Designing a minibinder against a Mycoplasmopsis glycine cleavage system H protein

Target sequence: MKKLIGKFTLEYLDDKYEYVLRLTPDAQDELISIKELKILVKENSVYSTDELFMIIHTAKEEKEFKMPIKASIIKINNSILAKPSLISSVYDDENWIATLKDINKEEYDKLDEFAMWDRYQSLIS

Starting binder, 66 residues: RRLLKLEVIASEEELEEKIEEYFEKLYEEVKGEKGPVPLYMGIKKVFNPETGKDDYHLTFMARFAR

Backbone model:
């Protein structure tokens, strides 16, 4: 199950009690020619809503991203740090930013719903 | 890079029909594309004071890989 919050989606993983943070498809589309991507938060630390956590330099501008919700950081995707363009990949195993925990479940449940379909099978048929 | 985005408002009674209709619209737009084209749907429930019932604001997106 995925939810929308600001420029992000949060996917809840029932089996792990963890959340996966990704950019929305339209936020990904806005990132043209990424030059540099910095993650300003650390694993095993807690951050509040609106704390600056990521800065992306594109050819045109610097974009700042703030924590959309209070959460603890479990893991940061090191692949995006090494190859920033992966944040805009269409593949979910590449484009994730971080895994999170300790999100208030009541706040999460009130978020707008978001769904994704796997389109590879449809394009083949 | 290209993003296809479609938006529609559905009543509760229309919801399933609109989801099917707009998924078909997205599929028709992308079926000739090579490579992955993930499809997304966002749903926002908004109270409609004119009807006294909730409306469903649907956002459909297709993201092209290249």
């Amino acid at each position: 199950m995925k939810k929308l919050i600001g420029k992000f989606t949060l996917e809840y993983l029932d089996d792990k009690y963890e959340y996966v943070l990704r950019l929305t498809p339209d936020a990904q589309d806005e990132l043209i020619s990424i030059k540099e991507l910095k993650i300003l938060v650390k694993e095993n630390s807690v951050y509040s809503t609106d704390e600056l956590f990521m800065i992306i330099h594109t050819a045109k501008e610097e974009k700042e991203f703030k924590m959309p919700i209070k959460a603890s950081i479990i893991k940061i995707n090191n692949s995006i740090l090494a190859k920033p363009s992966l944040i805009s990949s269409v593949y979910d195993d590449e484009n994730w930013i971080a895994t999170l925990k300790d999100i208030n479940k009541e706040e999460y449940d009130k978020l707008d719903e978001f769904a994704m379909w796997d389109r590879y099978q449809s394009l083949i048929s | 890079r290209r993003l296809l985005k479609l938006e529609v408002i559905a009543s509760e009674e229309e919801l399933e029909e609109k989801i099917e209709e707009y998924f078909e619209k997205l599929y028709e737009e992308v079926k000739g594309e090579k490579g992955p084209v993930p499809l997304y749907m966002g749903i926002k429930k908004v109270f409609n004071p004119e009807t006294g019932k909730d409306d469903y604001h649907l956002t459909f997106m297709a993201r092209f890989a290249r």

The binder's second strand pairs with the target's backbone at Glu113, Ala115 and Trp117. Around this pairing, binder side chains meet the target's helical patch from Pro25 to Asp29 and its loop residues Val90, Tyr91 and Asp112. All structures and outcomes here are computed, not measured. Each round alters the best design so far, called the reference, and is compared with it. Changes are always in the binder, and residues are the binder's unless identified as the target's.

1. Leu3→Asn and Lys44→Asn alter two strands. Leu3 lies against target Pro25, Asp26 and Asp29, and Lys44 against target Asp112. The variant ranks far lower, with no reliable placement on the target. Losing either a nonpolar surface or a positive charge could be responsible.

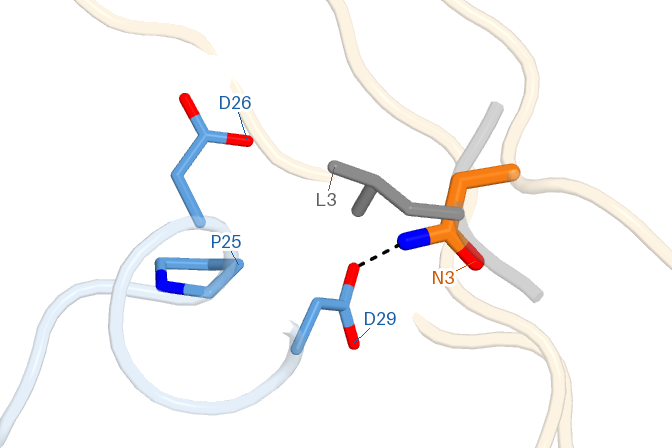
Leu3→Asn near target Pro25, Asp26 and Asp29, with the old side chain gray, the new one orange and target residues blue. In every panel, a dashed line is a polar contact in that particular model; a bond that most other predictions lack is treated as absent in the text.

2. Tyr27→Trp enlarges a helix residue with no steady target contact, while Pro38→Glu replaces a loop residue resting on target Val90. Together they rank far lower and leave the pose uncertain. A charge may suit valine poorly, though the tryptophan could also contribute.

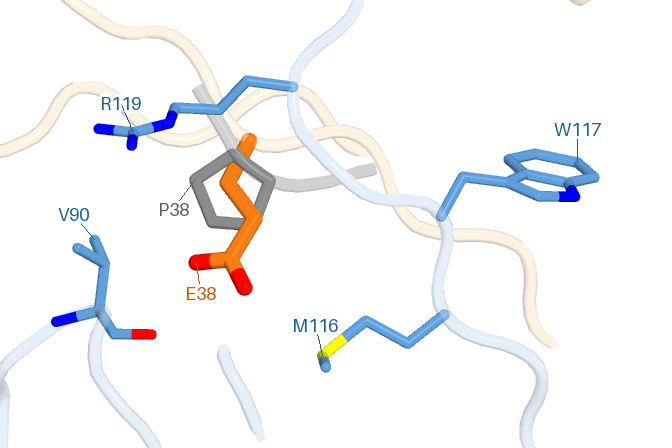
Pro38→Glu with target Val90, Met116, Trp117 and Arg119.

3. Met41→Asp acts on the second strand, where methionine forms a backbone hydrogen bond with target Ala115 and touches target Trp117. The design ranks far lower. No dependable complex emerges, probably because aspartate favors strands poorly and is costly to bury beside an aromatic ring.

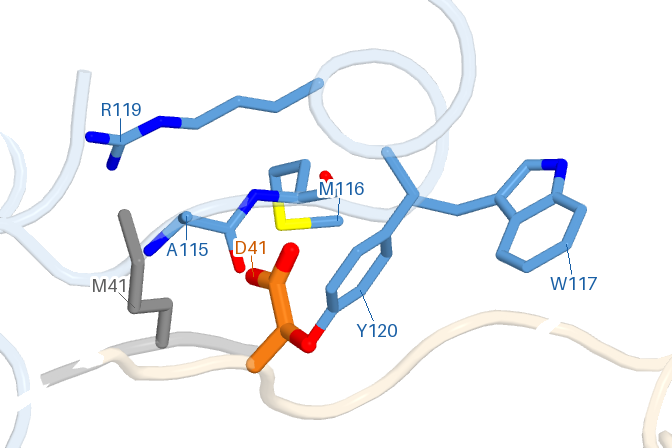
Met41→Asp with target Ala115, Met116 and Trp117.

4. Tyr40→Asn is paired with Ala65→Ser. The second-strand tyrosine covers target Pro25, Phe114 and Met116, and the loop alanine touches target Val90. This pair ranks lower. Asn40 reaches only target Phe114, and although Ser65 still meets target Val90, Arg63 loses that contact and its hydrogen bond to target Gln28. Gains elsewhere, including a salt bridge from Glu24 to target Arg119, apparently cannot compensate.

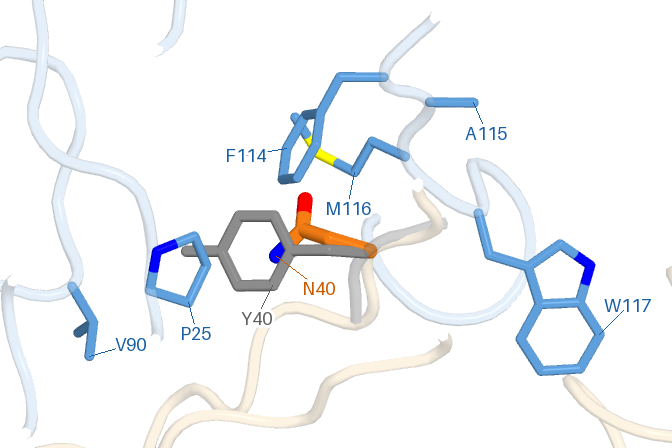
Tyr40→Asn with target Pro25, Phe114 and Met116.

5. Arg1→Leu, Pro36→Val and Arg63→Trp come together. Arg1 has no steady partner, and loop residue Pro36 touches target Tyr91. Third-strand Arg63 lies against target Pro25, Gln28 and Val90, hydrogen bonding to that glutamine and the backbone of target Ser88. The result ranks far lower, without a trustworthy pose. Losing arginine's hydrogen bonds is a plausible cause, but is not tested separately.

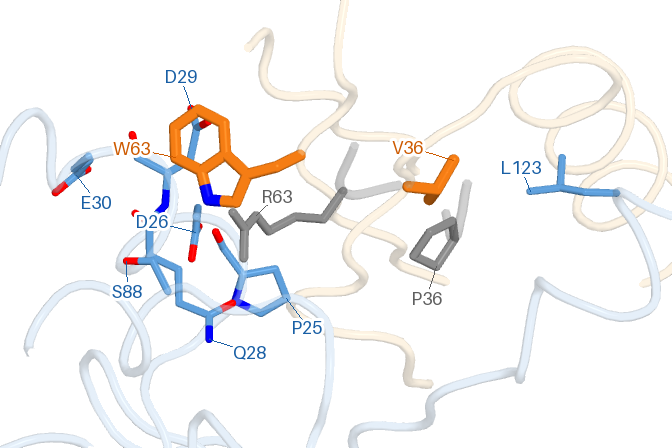
Arg63→Trp and Pro36→Val, laid onto the earlier design's pose, with target Pro25, Gln28 and Ser88.

6. Ala65→Leu enlarges the loop side chain beside target Val90. It ranks lower. Leucine keeps that contact, but Arg63 loses its own with the valine, as in round 4. Anything larger than alanine may disturb the arginine.

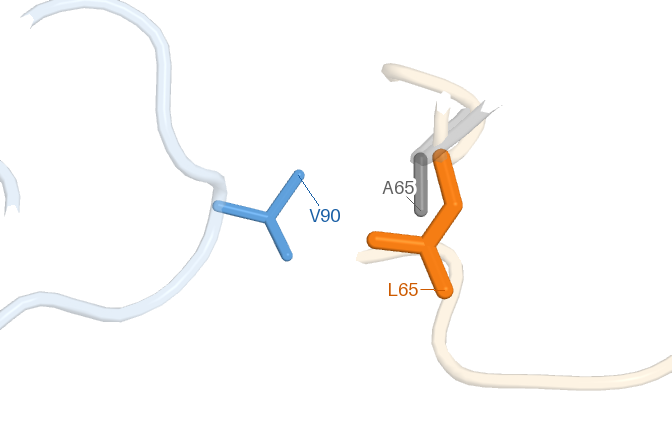
Ala65→Leu beside target Val90.

7. Pro36→Tyr puts an aromatic ring in the loop where proline touches target Tyr91. The variant ranks higher and becomes the reference. Tyr36 spans target Val90 and Tyr91, and this broader coverage seems to outweigh the contacts lost between Met61 and target Phe114 and between Ala65 and target Val90.

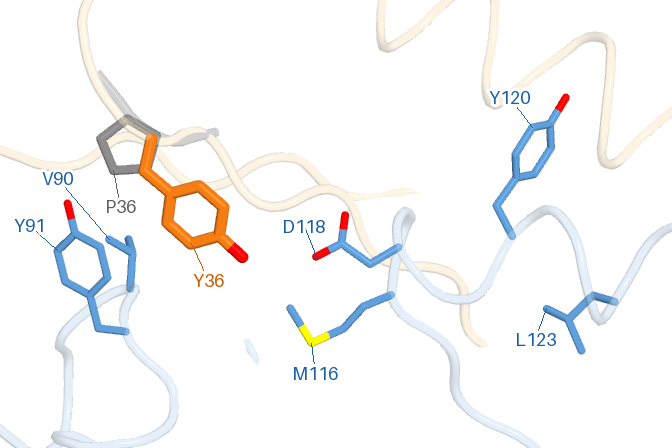
Pro36→Tyr with target Val90, Tyr91 and Asp118.

8. Leu3→Lys is combined with Leu39→Trp. Leu3 now touches target Asp26 and Asp29, while second-strand Leu39 meets target Trp117 through both packing and a backbone hydrogen bond. The combination ranks far lower and yields no settled pose. Lysine might seem suited to the aspartates, but any benefit may be outweighed by lost leucine packing or crowding at position 39.

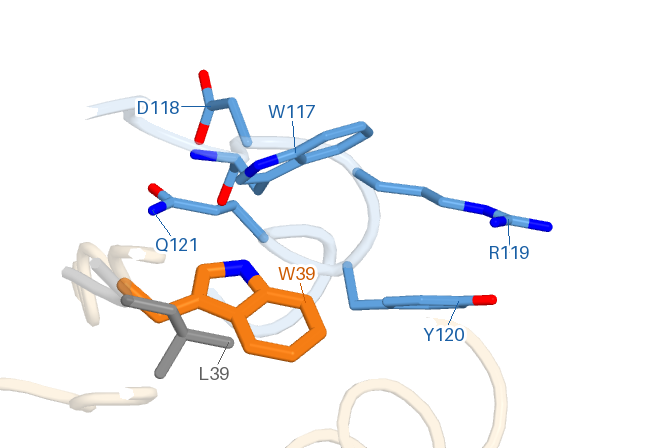
Leu39→Trp with target Trp117, Arg119 and Tyr120.

9. Pro38→Gly removes the ring that rests on target Val90. On its own, this change ranks far lower, and the binder cannot be placed reliably. Proline probably supplies both nonpolar contact and stiffness just before the pairing strand, which would also fit round 2.

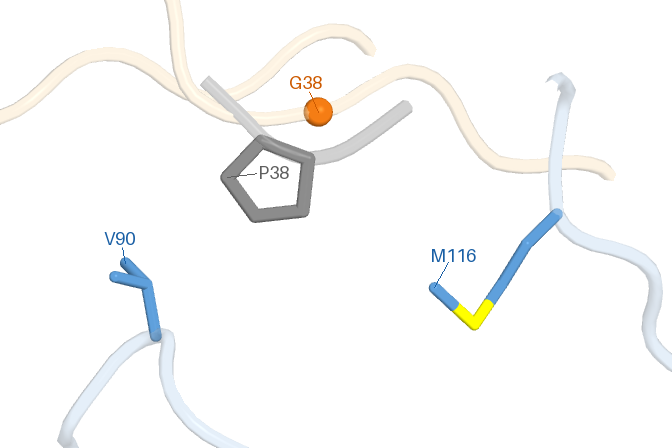
Pro38→Gly with target Val90 and Met116.

10. Phe23→Met, Leu39→Arg and Met41→Tyr surround target Trp117. Helix residue Phe23 touches it and target Tyr120, Leu39 packs and hydrogen bonds with it, and Met41 pairs with target Ala115. The trio ranks far lower, with its position unresolved. The nonpolar cluster around the tryptophan is likely disrupted, though no single change can be blamed.

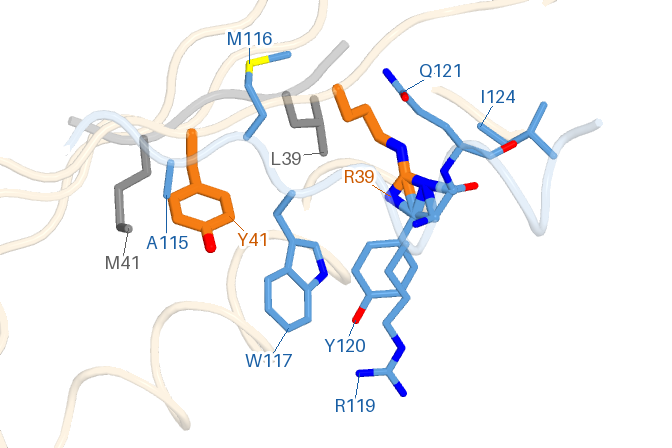
Leu39→Arg and Met41→Tyr with target Ala115, Trp117 and Tyr120.

11. Lys44→Asn returns alone, shortening and neutralizing the side chain beside target Asp112. The design ranks far lower, again lacking a credible pose. This change could therefore account for round 1 by itself, and it suggests that the acidic loop favors a long, positive neighbor.

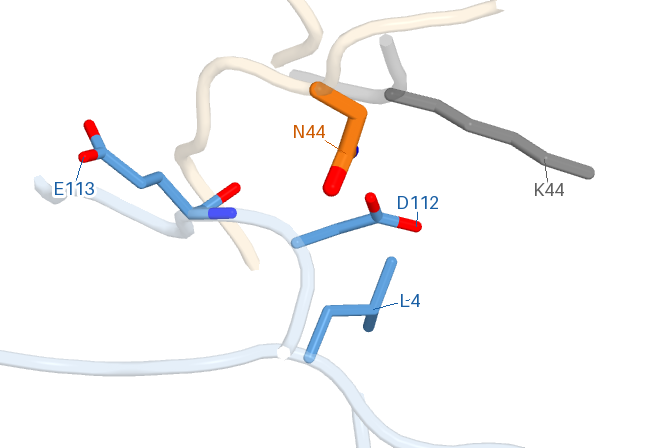
Lys44→Asn, laid onto the earlier design's pose, with target Leu4, Asp112 and Glu113.

12. Glu20→Asp shortens a helix residue that only grazes target Tyr120. The variant ranks about level, so the reference stays. Asp20 has no steady partner, suggesting that the original contact matters little.

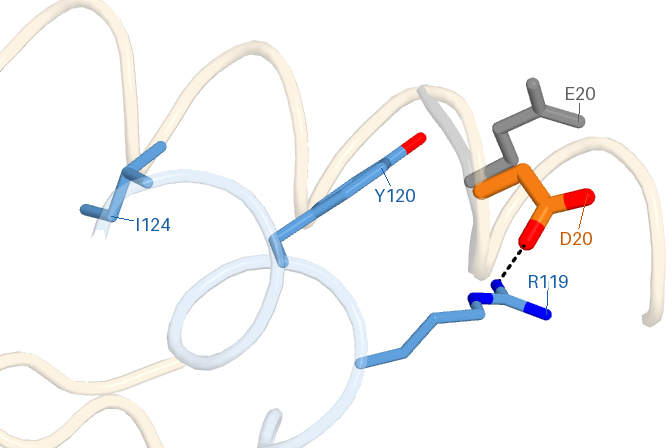
Glu20→Asp with target Arg119, Tyr120 and Ile124.

13. Phe23→Trp enlarges the ring against target Trp117 and Tyr120, and Lys44→Arg swaps the basic residue beside target Asp112. The pair ranks higher, and both changes are carried forward. Trp23 keeps target Trp117 but leaves Tyr120, Arg44 stays against target Asp112, and Met61 gains contact with target Asp26. Either the broader ring or arginine's broader charged group may help.

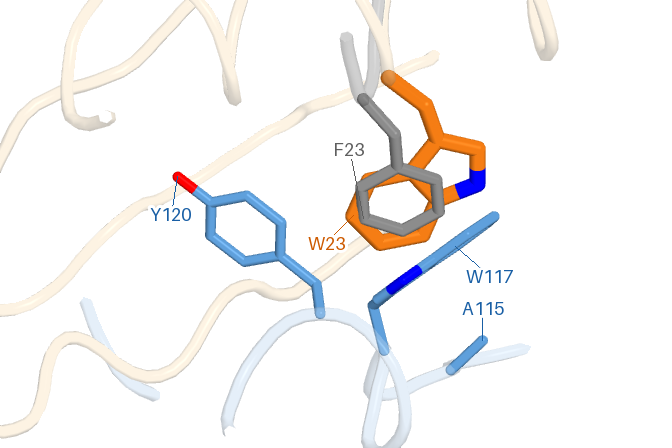
Phe23→Trp with target Ala115, Trp117 and Tyr120.

14. Tyr40→Met substitutes a flexible chain for the ring over target Pro25, Phe114 and Met116. It ranks lower. Methionine reaches all three, while Leu3 regains target Pro25 and Met61 loses target Asp26. Taken with round 4, this suggests that a broad, rigid ring fills the patch better.

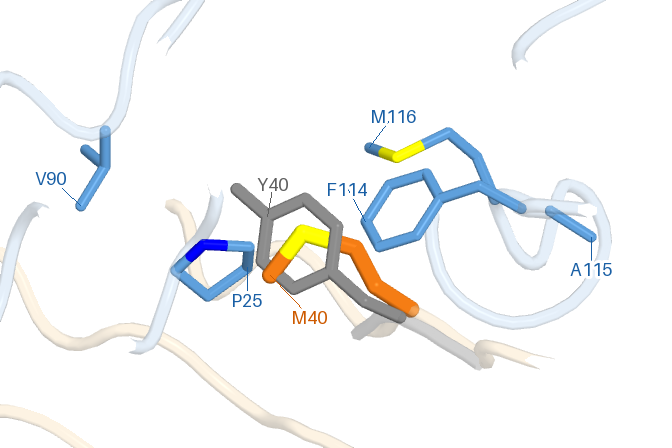
Tyr40→Met with target Pro25, Phe114 and Met116.

15. Val37→Met accompanies Arg44→Met. The loop valine brushes target Tyr120 and Gln121, and the arginine lies against target Asp112. This variant ranks far lower. Met37 still skims target Tyr120 and Met44 still meets target Asp112, while Met61 loses target Asp26. Such small shifts explain little, but lost positive charge would agree with round 11, although position 37 may share the blame.

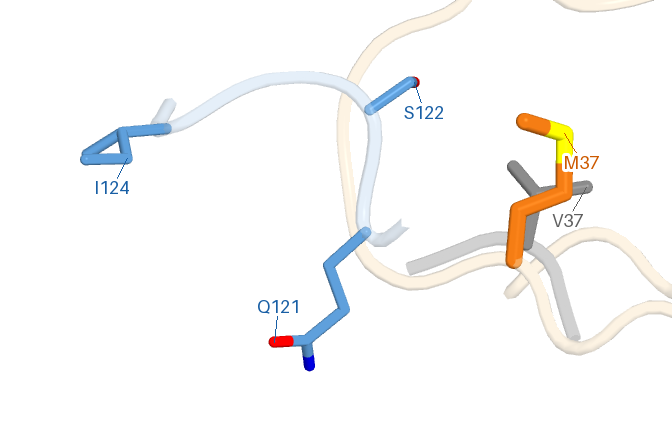
Val37→Met with target Gln121, Ser122 and Ile124.

16. Gly42→Ala, Ile43→Gln and Thr59→Asp alter the second and third strands. Gly42 lightly contacts target Leu4, Glu113 and Phe114, Ile43 forms a backbone hydrogen bond with that glutamate, and Thr59 has no steady partner. The design ranks higher and takes over as the reference, with all three changes. Ala42 packs against target Phe114, Gln43 keeps the hydrogen bond and adds packing against target Glu113, and Arg44 reaches target Leu4. A closer fit along the strand may outweigh repulsion between Asp59 and target Asp26, but the contributions cannot be separated.

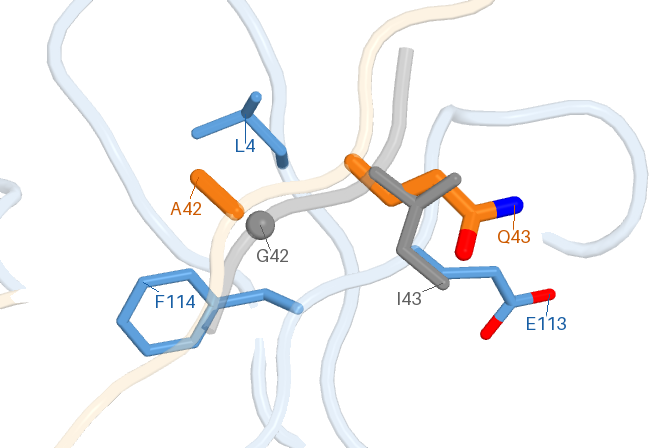
Ile43→Gln and Gly42→Ala with target Leu4, Glu113 and Phe114.

17. Lys31→Tyr alters a loop residue without steady target contact. Arg63→Thr shortens the side chain that links target Pro25, Gln28, Ser88 and Val90. The two rank far lower and give no convincing pose. As in round 5, lost reach and hydrogen bonding are the likely cause, though the accompanying change leaves doubt.

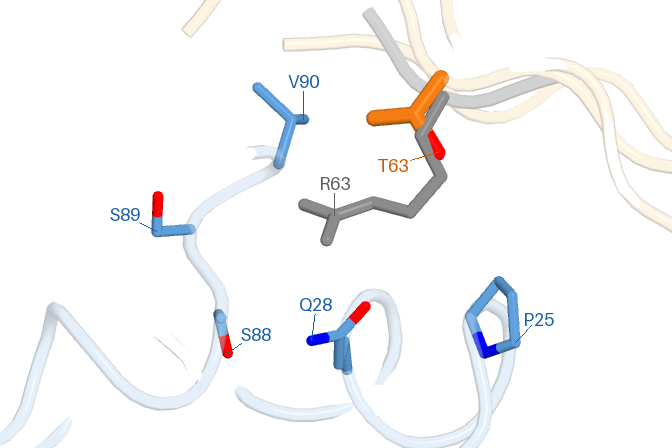
Arg63→Thr, laid onto the earlier design's pose, with target Pro25, Gln28, Ser88 and Val90.

18. Arg1→His and Leu39→Glu replace a first-strand residue grazing target Asp29 and the leucine paired with target Trp117. The variant ranks far lower. Both new residues keep those contacts and Met41 adds packing against target Ala115, but Gln43 loses its packing against target Glu113 and Met61 leaves target Asp26. The contacts hardly explain so large a drop, though burying glutamate against tryptophan may be costly.

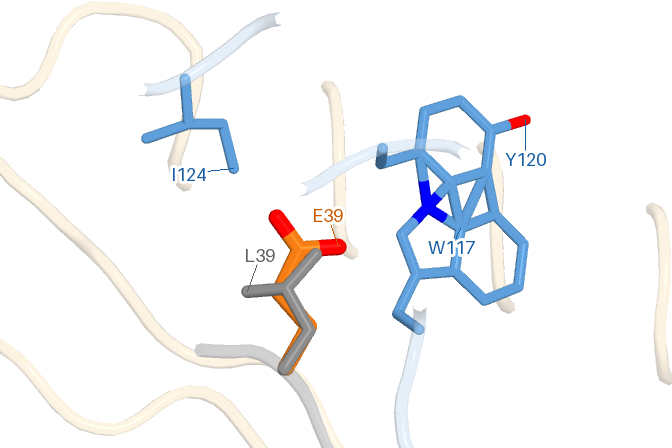
Leu39→Glu with target Trp117, Tyr120 and Ile124.

The best design overall comes from round 16. It carries Phe23→Trp, Pro36→Tyr, Gly42→Ala, Ile43→Gln, Lys44→Arg and Thr59→Asp, ranks far higher than the start, and has a confidently predicted interface.

Final binder: RRLLKLEVIASEEELEEKIEEYWEKLYEEVKGEKGYVPLYMAQRKVFNPETGKDDYHLDFMARFAR

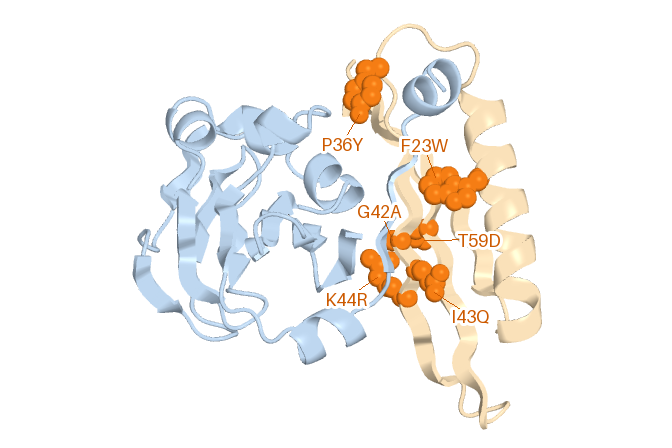
The final complex, with the target pale blue, the binder pale orange and side chains that differ from the start as orange spheres.

For this target, the predictions favor a binder strand that pairs with target Glu113, Ala115 and Trp117 through positions 43, 41 and 39. They favor aromatic rings at position 40 over target Pro25, Phe114 and Met116, at 36 against target Val90 and Tyr91, and probably at 23 against target Trp117. Proline suits position 38, a long positive side chain suits 44 beside target Asp112, and arginine appears to suit 63, where it hydrogen bonds to target Gln28 and Ser88. Ala42 and Gln43 fit well, although they are only tested as part of a group.

The predictions argue against glycine at 38, methionine in place of the ring at 40, aspartate at 41, a neutral residue at 44 and extra bulk at 65. Less certainly, they also discourage replacing Leu39, since every variant that does so ranks far lower but includes other changes.